# Fitting a minibinder to a helical face of a nucleotidyltransferase

How can a small protein cover a surface that mixes charged and greasy groups? On this nucleotidyltransferase, the site includes basic residues (arginine and lysine), acidic ones (glutamate and aspartate) and hydrophobic ones (leucine and phenylalanine). A binder has to match their shape while compensating any polar group that it takes away from water.

Target sequence: MDEKDIRWQQRFANYEKAYLRLEEAINQENLNELERNGLIQRFEFTLDLAWKVLKDFLQEKGFVFKPSPKDTLRMAQQGEYISYAQELIDGLEIRNELSHDYSGEKFERSEKILREQTFVALKKLYQFLKDESLR

Starting minibinder, 73 residues: LNNRDLTDEEEQEYMSILIDEAPIIIPKLHKLVKSSEDTRRVMSRDRSLTLEEYAKMVKAGKVEALAKEVLAQ

Backbone model:
Amino acid sequence: MDEKDIRWQQRFANYEKAYLRLEEAINQENLNELERNGLIQRFEFTLDLAWKVLKDFLQEKGFVFKPSPKDTLRMAQQGEYISYAQELIDGLEIRNELSHDYSGEKFERSEKILREQTFVALKKLYQFLKDESLR
Amino acid sequence: LNNRDLTDEEEQEYMSILIDEAPIIIPKLHKLVKSSEDTRRVMSRDRSLTLEEYAKMVKAGKVEALAKEVLAQ
């Protein structure tokens, strides 16, 4: 199998870029309302890429399954590649809820969970995939 | 409605465009909005777009013009 044709590594290029932009936004202080919505958008991009890069990664490893976001994340954990599938699943559920609502108390609680739980999981995934890409 | 299935290559291209352009667009939009209500109206319009529609609008440089149109009503 030609390593240059490995699909998960091609998708990882976008995951890395999305993650680094997310990390940049997380490190900024005093975000205005528009910048906070921009932060949520960066979470949305990174979470979407997270399950899709893991889908490609598992398929390259020979896993056979019907890919869906939650099943992919659970499969990656069952295969012992990651330990934070639930944190990513929770992030995906928050993202789906926020796709229709930009404000309010739910938005504030959701942002806190994304910053404190989901970002940590996305960082762990970034480090894992980066290490795998250098092998 | 623009809900066609994207190829993996198209999806990756459109996602790459959005990731690159978000840091450039936010400051431009910030100069246009004058209230939390303005921000909500602009963001509600942006979230109504498909991935393909948004990426094409970003590549064409039309996001600022769309925001102005939304705010002018």

All structures and outcomes here come from computational prediction, and none was measured in an experiment. Each design makes one mutation in the current lead, the best variant so far.

1. What happens with S16K, in the binder's first helix? Result: The design is predicted to bind worse. Binder Ser16 hydrogen-bonds to target Lys17, whereas the lysine variant cannot be placed reliably on the target. Repulsion between neighbouring positive charges is a plausible cause. The starting design remains the current lead.

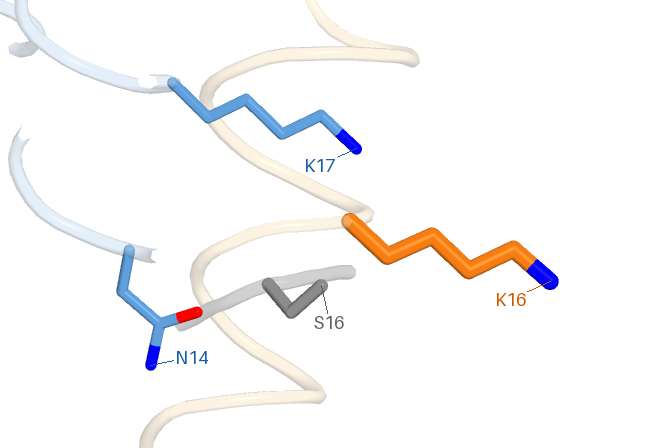
S16K near target Asn14 and Lys17, with the old side chain gray, the new one orange and target residues blue. Dashes in these pictures mark polar contacts in a single prediction; the text follows the consensus of the predictions, so the two can differ.

2. How does R47K, in the second helix, compare? Result: Predicted binding is about the same. Like arginine, lysine hydrogen-bonds to the backbone of target Leu98 and Ser99 and rests against Ser99 and Tyr102. Either long, positive side chain seems able to do this job. The current lead keeps Arg47.

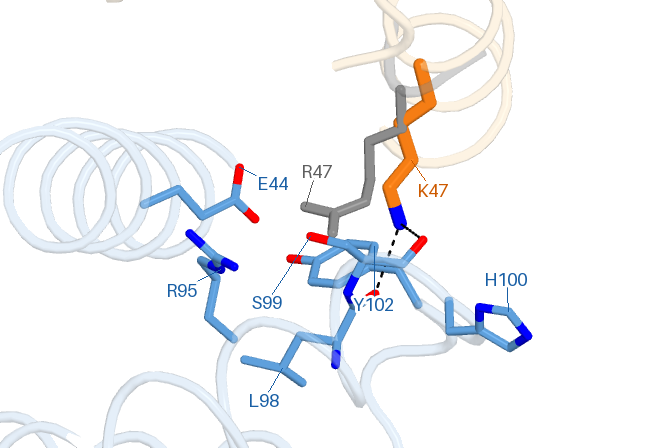
R47K with target Leu98, Ser99 and Tyr102.

3. What does Q12A do in the first helix? Result: It is predicted to bind worse and is set aside. Binder Gln12 lies against target Arg11 and makes a backbone hydrogen bond with target Asn14. With alanine, no dependable arrangement of the complex emerges, suggesting that this position needs more than a methyl group.

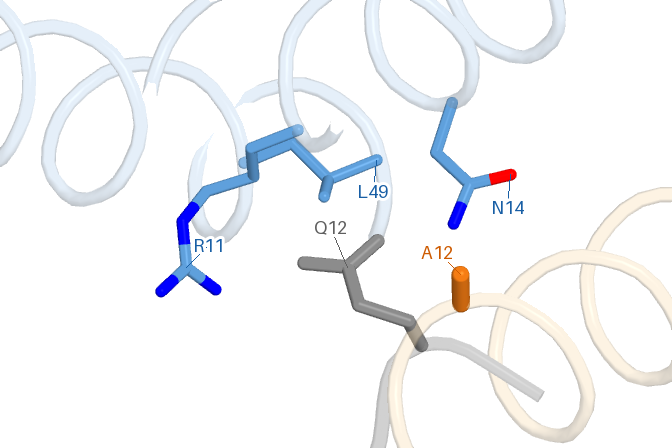
Q12A with target Arg11, Asn14 and Leu49.

4. What follows from D46I, which trades an acid for a hydrophobic residue in the second helix? Result: This design is predicted to bind far better. Binder Asp46 has no consistent target contact, and Ile46 only grazes target Gln41. However, Tyr54 in the binder's third helix now leans on Gln41 and hydrogen-bonds to it. The benefit may therefore be indirect, arising from how the helices settle on the target. D46I is carried forward.

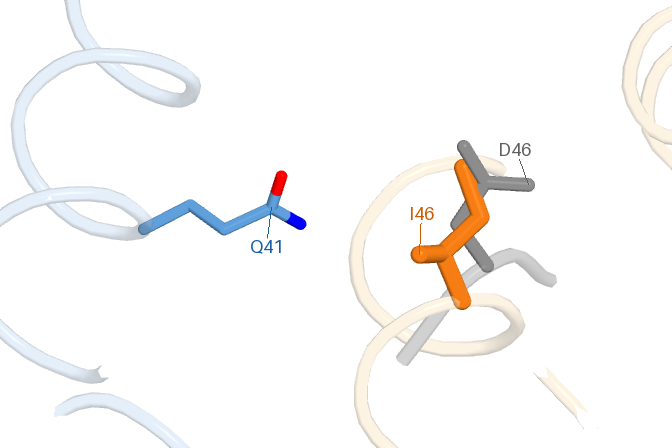
D46I beside target Gln41.

5. With Ile46 in place, how does R47M fare in the same helix? Result: Predicted binding is worse, so Arg47 stays. In the current lead, binder Arg47 now forms a salt bridge with target Glu44. Methionine merely brushes target Gln41, Glu44 and Tyr102. Positive charge appears to matter here, consistent with the earlier tolerance of lysine, although the contacts then were different.

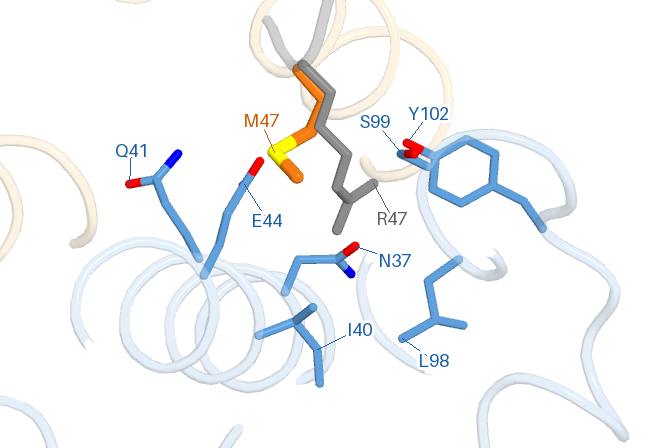
R47M with target Gln41, Glu44 and Tyr102.

6. What is the effect of I26M, in the first helix? Result: The variant is predicted to bind worse and is dropped. Binder Ile26 nestles against target Leu34 and Gly38, while methionine retains only Gly38. Both side chains are hydrophobic, so isoleucine's branched shape probably suits this surface better than a flexible chain.

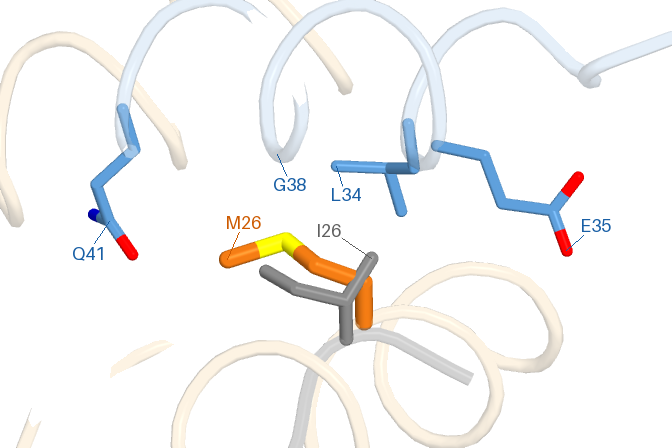
I26M with target Leu34 and Gly38.

7. How does Q12D, an amide-to-acid change in the first helix, turn out? Result: It is predicted to bind better. Binder Asp12 gives up glutamine's packing against target Arg11 and a hydrogen bond to Asn14, but keeps the backbone bond with Asn14 and gains a salt bridge to target Arg7. Elsewhere, binder Asp8, Met15 and Asp20 gain packing against target Arg7, Asn14 and Lys17, respectively. Binder Asp8 loses its bridge to Arg11, and binder Glu11 and Met43 lose packing against target Lys52 and Leu34. Matching this basic patch with another acid plausibly outweighs the losses. Q12D joins D46I in the current lead.

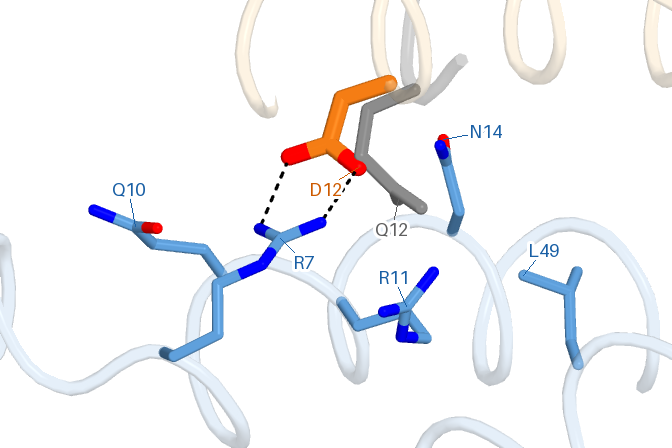
Q12D with target Arg7, Arg11 and Asn14.

8. What if I26V shortens the isoleucine by one carbon? Result: The design is predicted to bind worse. Binder Ile26 now spans target Leu34, Asn37 and Gly38, but valine reaches only Leu34. Binder Pro23 and Pro27 also lose touch with target Gly38 and Glu35, respectively. Branching without enough reach seems insufficient, and Ile26 stays.

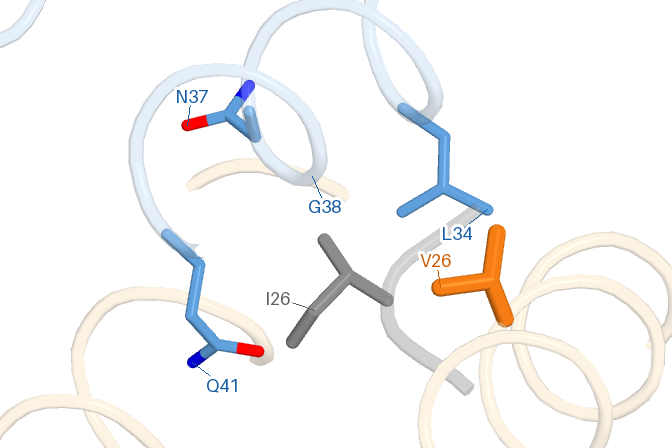
I26V with target Leu34, Asn37 and Gly38.

9. What comes of P23Q, within the first helix? Result: Predicted binding is worse, and proline is retained. Binder Pro23 sits against target Gly38, Arg42 and Phe45. Glutamine instead touches and hydrogen-bonds to target Arg21. Binder Asp20, Ile26 and Pro27 lose some packing, although binder Leu29 gains contact with target Leu34. The compact ring probably seats this stretch in a way that a longer polar chain cannot.

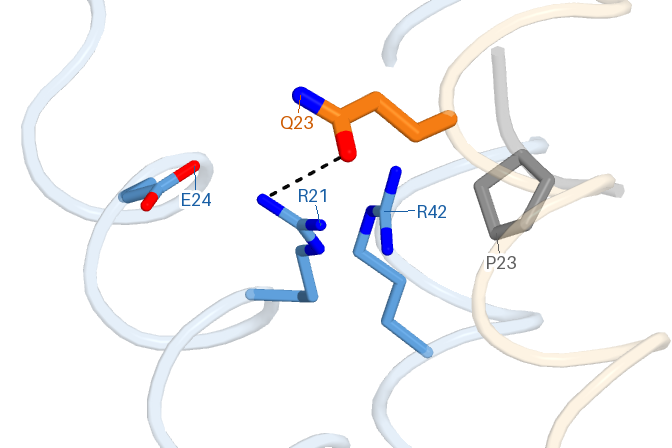
P23Q with target Arg21, Glu24 and Arg42, the old binder overlaid on the new pose.

10. Does D20I, in the first helix, change anything? Result: The design is predicted to bind about as well as the current lead, which stays. Binder Asp20 forms salt bridges with target Lys17 and Arg21, while isoleucine simply lies against Arg21. That packing may offset the lost bridges, which often contribute little when exposed to water.

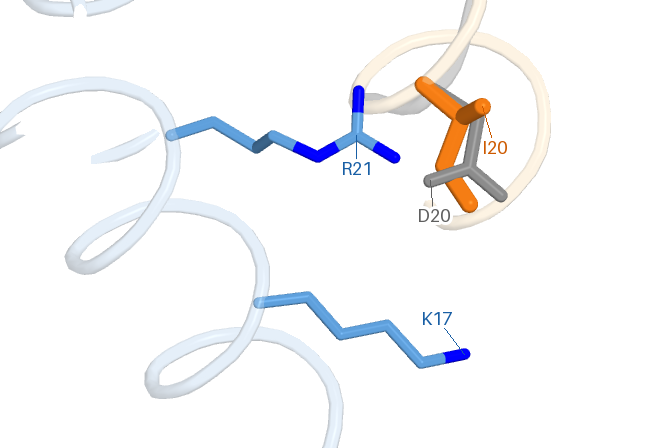
D20I with target Lys17 and Arg21.

11. What about V33I, in the loop after the first helix? Result: Predicted binding is essentially unchanged, and Val33 is kept. Either side chain makes only glancing contact with target Leu34, so the extra carbon apparently finds little to do at this edge of the interface.

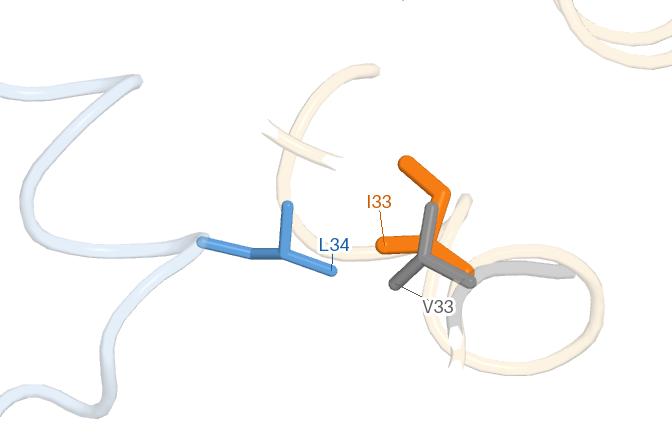
V33I beside target Leu34.

12. How does S36N, in the second helix, perform? Result: It is predicted to bind worse and is not kept. Binder Ser36 hydrogen-bonds to target Glu33, whereas asparagine only presses against it. Contacts appear elsewhere, including a hydrogen bond from binder Arg47 to target Asn37, but binder Asp20 loses its bridge to target Arg21 and binder Ala22 leaves target Phe45. Serine's short reach may place its hydroxyl especially well for Glu33.

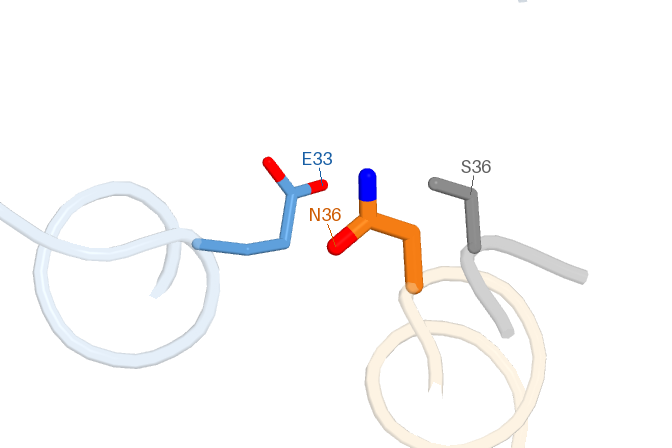
S36N beside target Glu33.

13. What happens when D8F puts an aromatic ring early in the first helix? Result: Predicted binding holds level, and Asp8 remains. The aspartate's salt bridge to target Arg7 gives way to ring packing against target Arg7, Gln10 and Arg11. Binder Asp12 also loses its bridge to Arg7 but gains a hydrogen bond to target Asn14. These and other shifts appear to cancel.

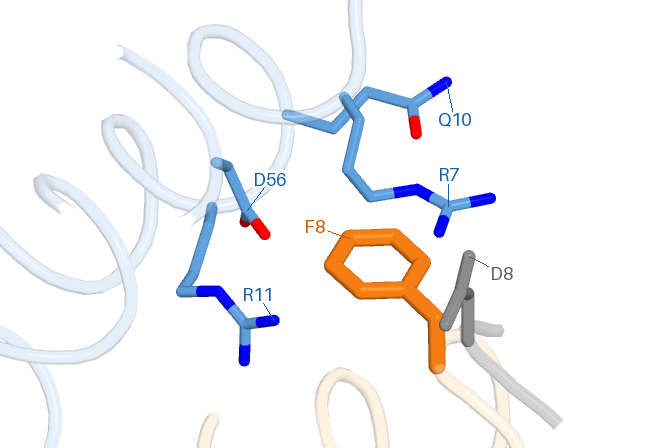
D8F with target Arg7, Gln10 and Arg11.

14. Where does I26H rank? Result: This design is predicted to bind far worse and is discarded. Histidine keeps contact with target Gly38 and adds packing and a hydrogen bond with target Gln41, but abandons Leu34 and Asn37. A flat, polar ring seems a poor substitute for isoleucine's hydrophobic fit, even with a new hydrogen bond.

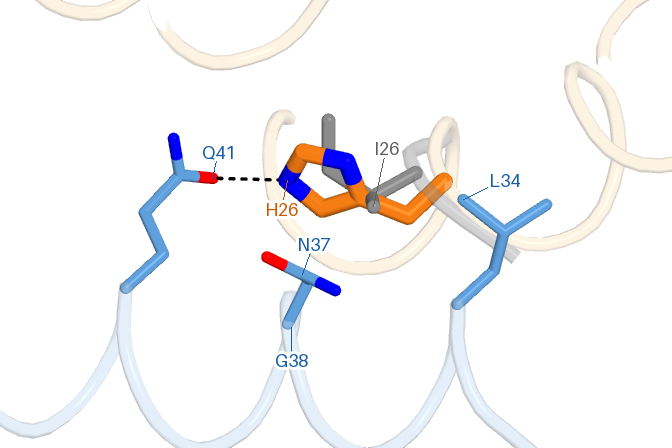
I26H with target Leu34, Asn37, Gly38 and Gln41.

15. What does a small polar residue do in P23S? Result: Predicted binding is far worse, so Pro23 stays. Serine hydrogen-bonds to target Arg42 but lacks proline's packing against Gly38, Arg42 and Phe45, and binder Ile26 loses target Asn37. As with glutamine, a polar contact apparently cannot replace the ring's snug fit.

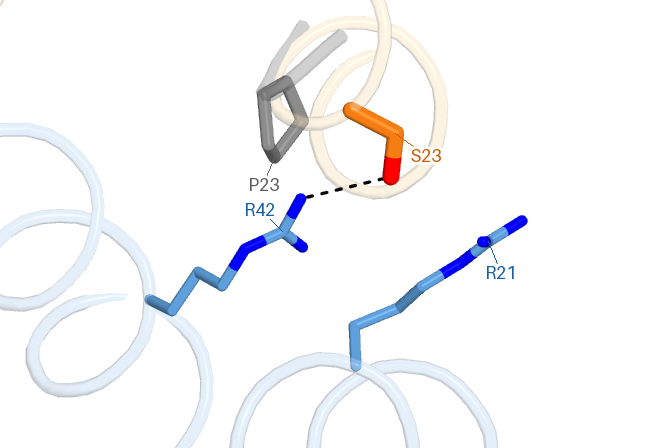
P23S with target Arg21 and Arg42, the old binder overlaid on the new pose.

16. How does S16N compare with the current lead? Result: The two are predicted to bind about equally, and Ser16 is retained. Asparagine preserves the hydrogen bond to target Lys17, while binder Val33 gains packing against target Leu34. Taken with S16K, this suggests that a neutral hydrogen-bond acceptor suits the position better than a positive charge.

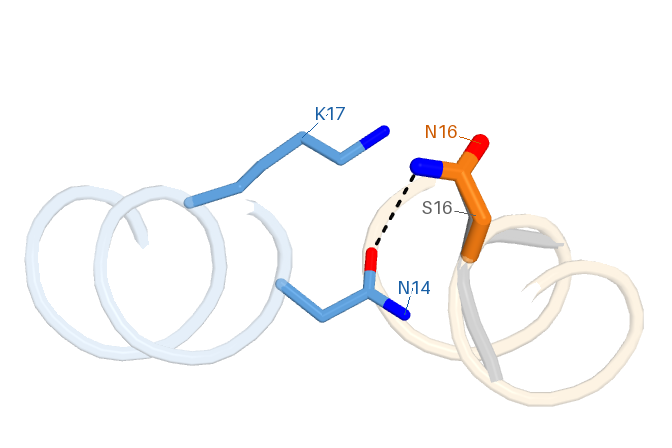
S16N with target Asn14 and Lys17.

17. What follows the charge reversal R40D in the second helix? Result: There is no clear change in predicted binding, and Arg40 stays. The arginine rests on target Tyr102, whereas aspartate sits near the similarly charged target Glu33. Both changes look unfavourable, so the contacts do not explain this tolerance.

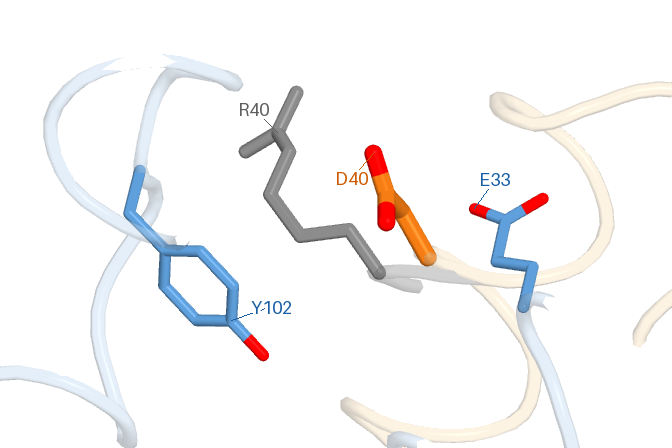
R40D with target Glu33 and Tyr102.

18. What is the outcome of I26K? Result: The variant is predicted to bind worse and is left behind. Lysine loses isoleucine's contacts with target Leu34, Asn37 and Gly38 and finds no lasting partner. Binder Ile24 and Leu29 meet Leu34 instead, while binder Asp20 and Ala22 lose contacts. The binder may be shifting to avoid burying a charge.

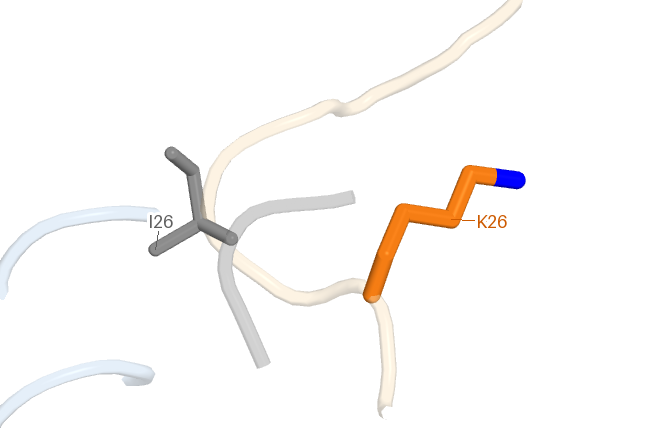
I26K, the old binder overlaid on the new pose, with no target residue near enough to draw.

19. What does M15Q do in the first helix? Result: It is predicted to bind much as the current lead does, and Met15 is kept. Methionine touches target Asn14, Phe45 and Leu49, while glutamine touches only Leu49. New packing of binder Ile19 against target Phe45, and of binder Val33 against target Leu34, may compensate.

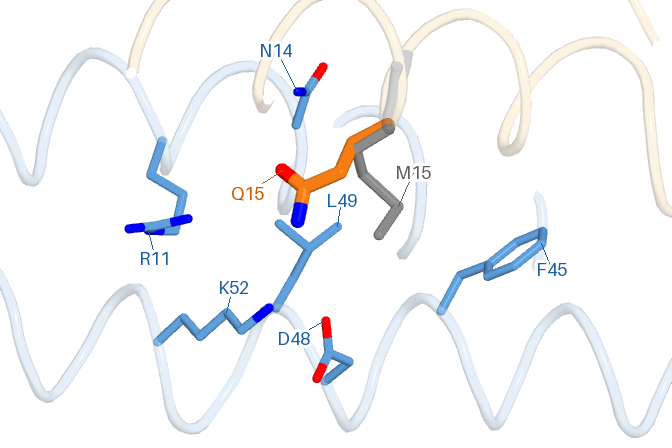
M15Q with target Asn14, Phe45 and Leu49.

The best design in the series carries Q12D and D46I. Its interface is modelled with confidence, and it is predicted to bind far better than the start.

Final sequence: LNNRDLTDEEEDEYMSILIDEAPIIIPKLHKLVKSSEDTRRVMSRIRSLTLEEYAKMVKAGKVEALAKEVLAQ

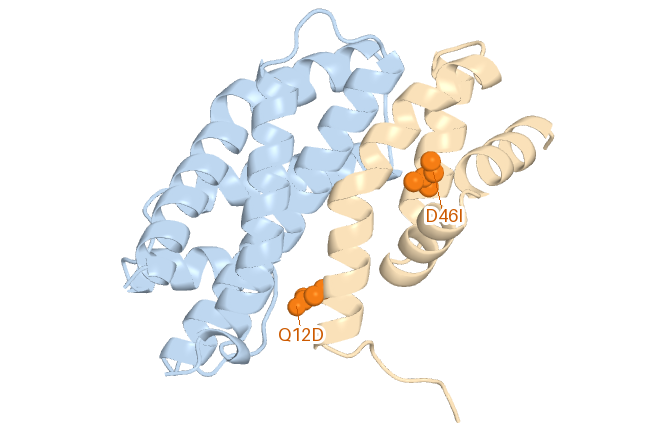
The final complex, with the target pale blue, the binder pale orange, and binder Asp12 and Ile46 as orange spheres.

What does this target want from a binder? The predictions favour closely fitting nonpolar side chains around target Gly38: binder Pro23, which also meets Arg42 and Phe45, and binder Ile26, which also meets Leu34 and Asn37. Every replacement tried at these positions ranks lower, even those that add hydrogen bonds. Binder Leu18 and Ala22 help cover target Phe45, though neither is varied. At binder position 46, isoleucine is strongly favoured over aspartate, perhaps because it helps binder Tyr54 reach target Gln41.

Around that core, the predictions favour an acid at binder position 12 facing target Arg7, a neutral acceptor at 16 facing Lys17, serine at 36 facing Glu33, and a positive side chain at 47 facing Glu44. Binder positions 8, 15, 20, 33 and 40 each tolerate the one replacement tried. The changes they disfavour are alanine at 12, lysine at 16, asparagine at 36, methionine at 47 and, above all, serine at 23 or histidine at 26.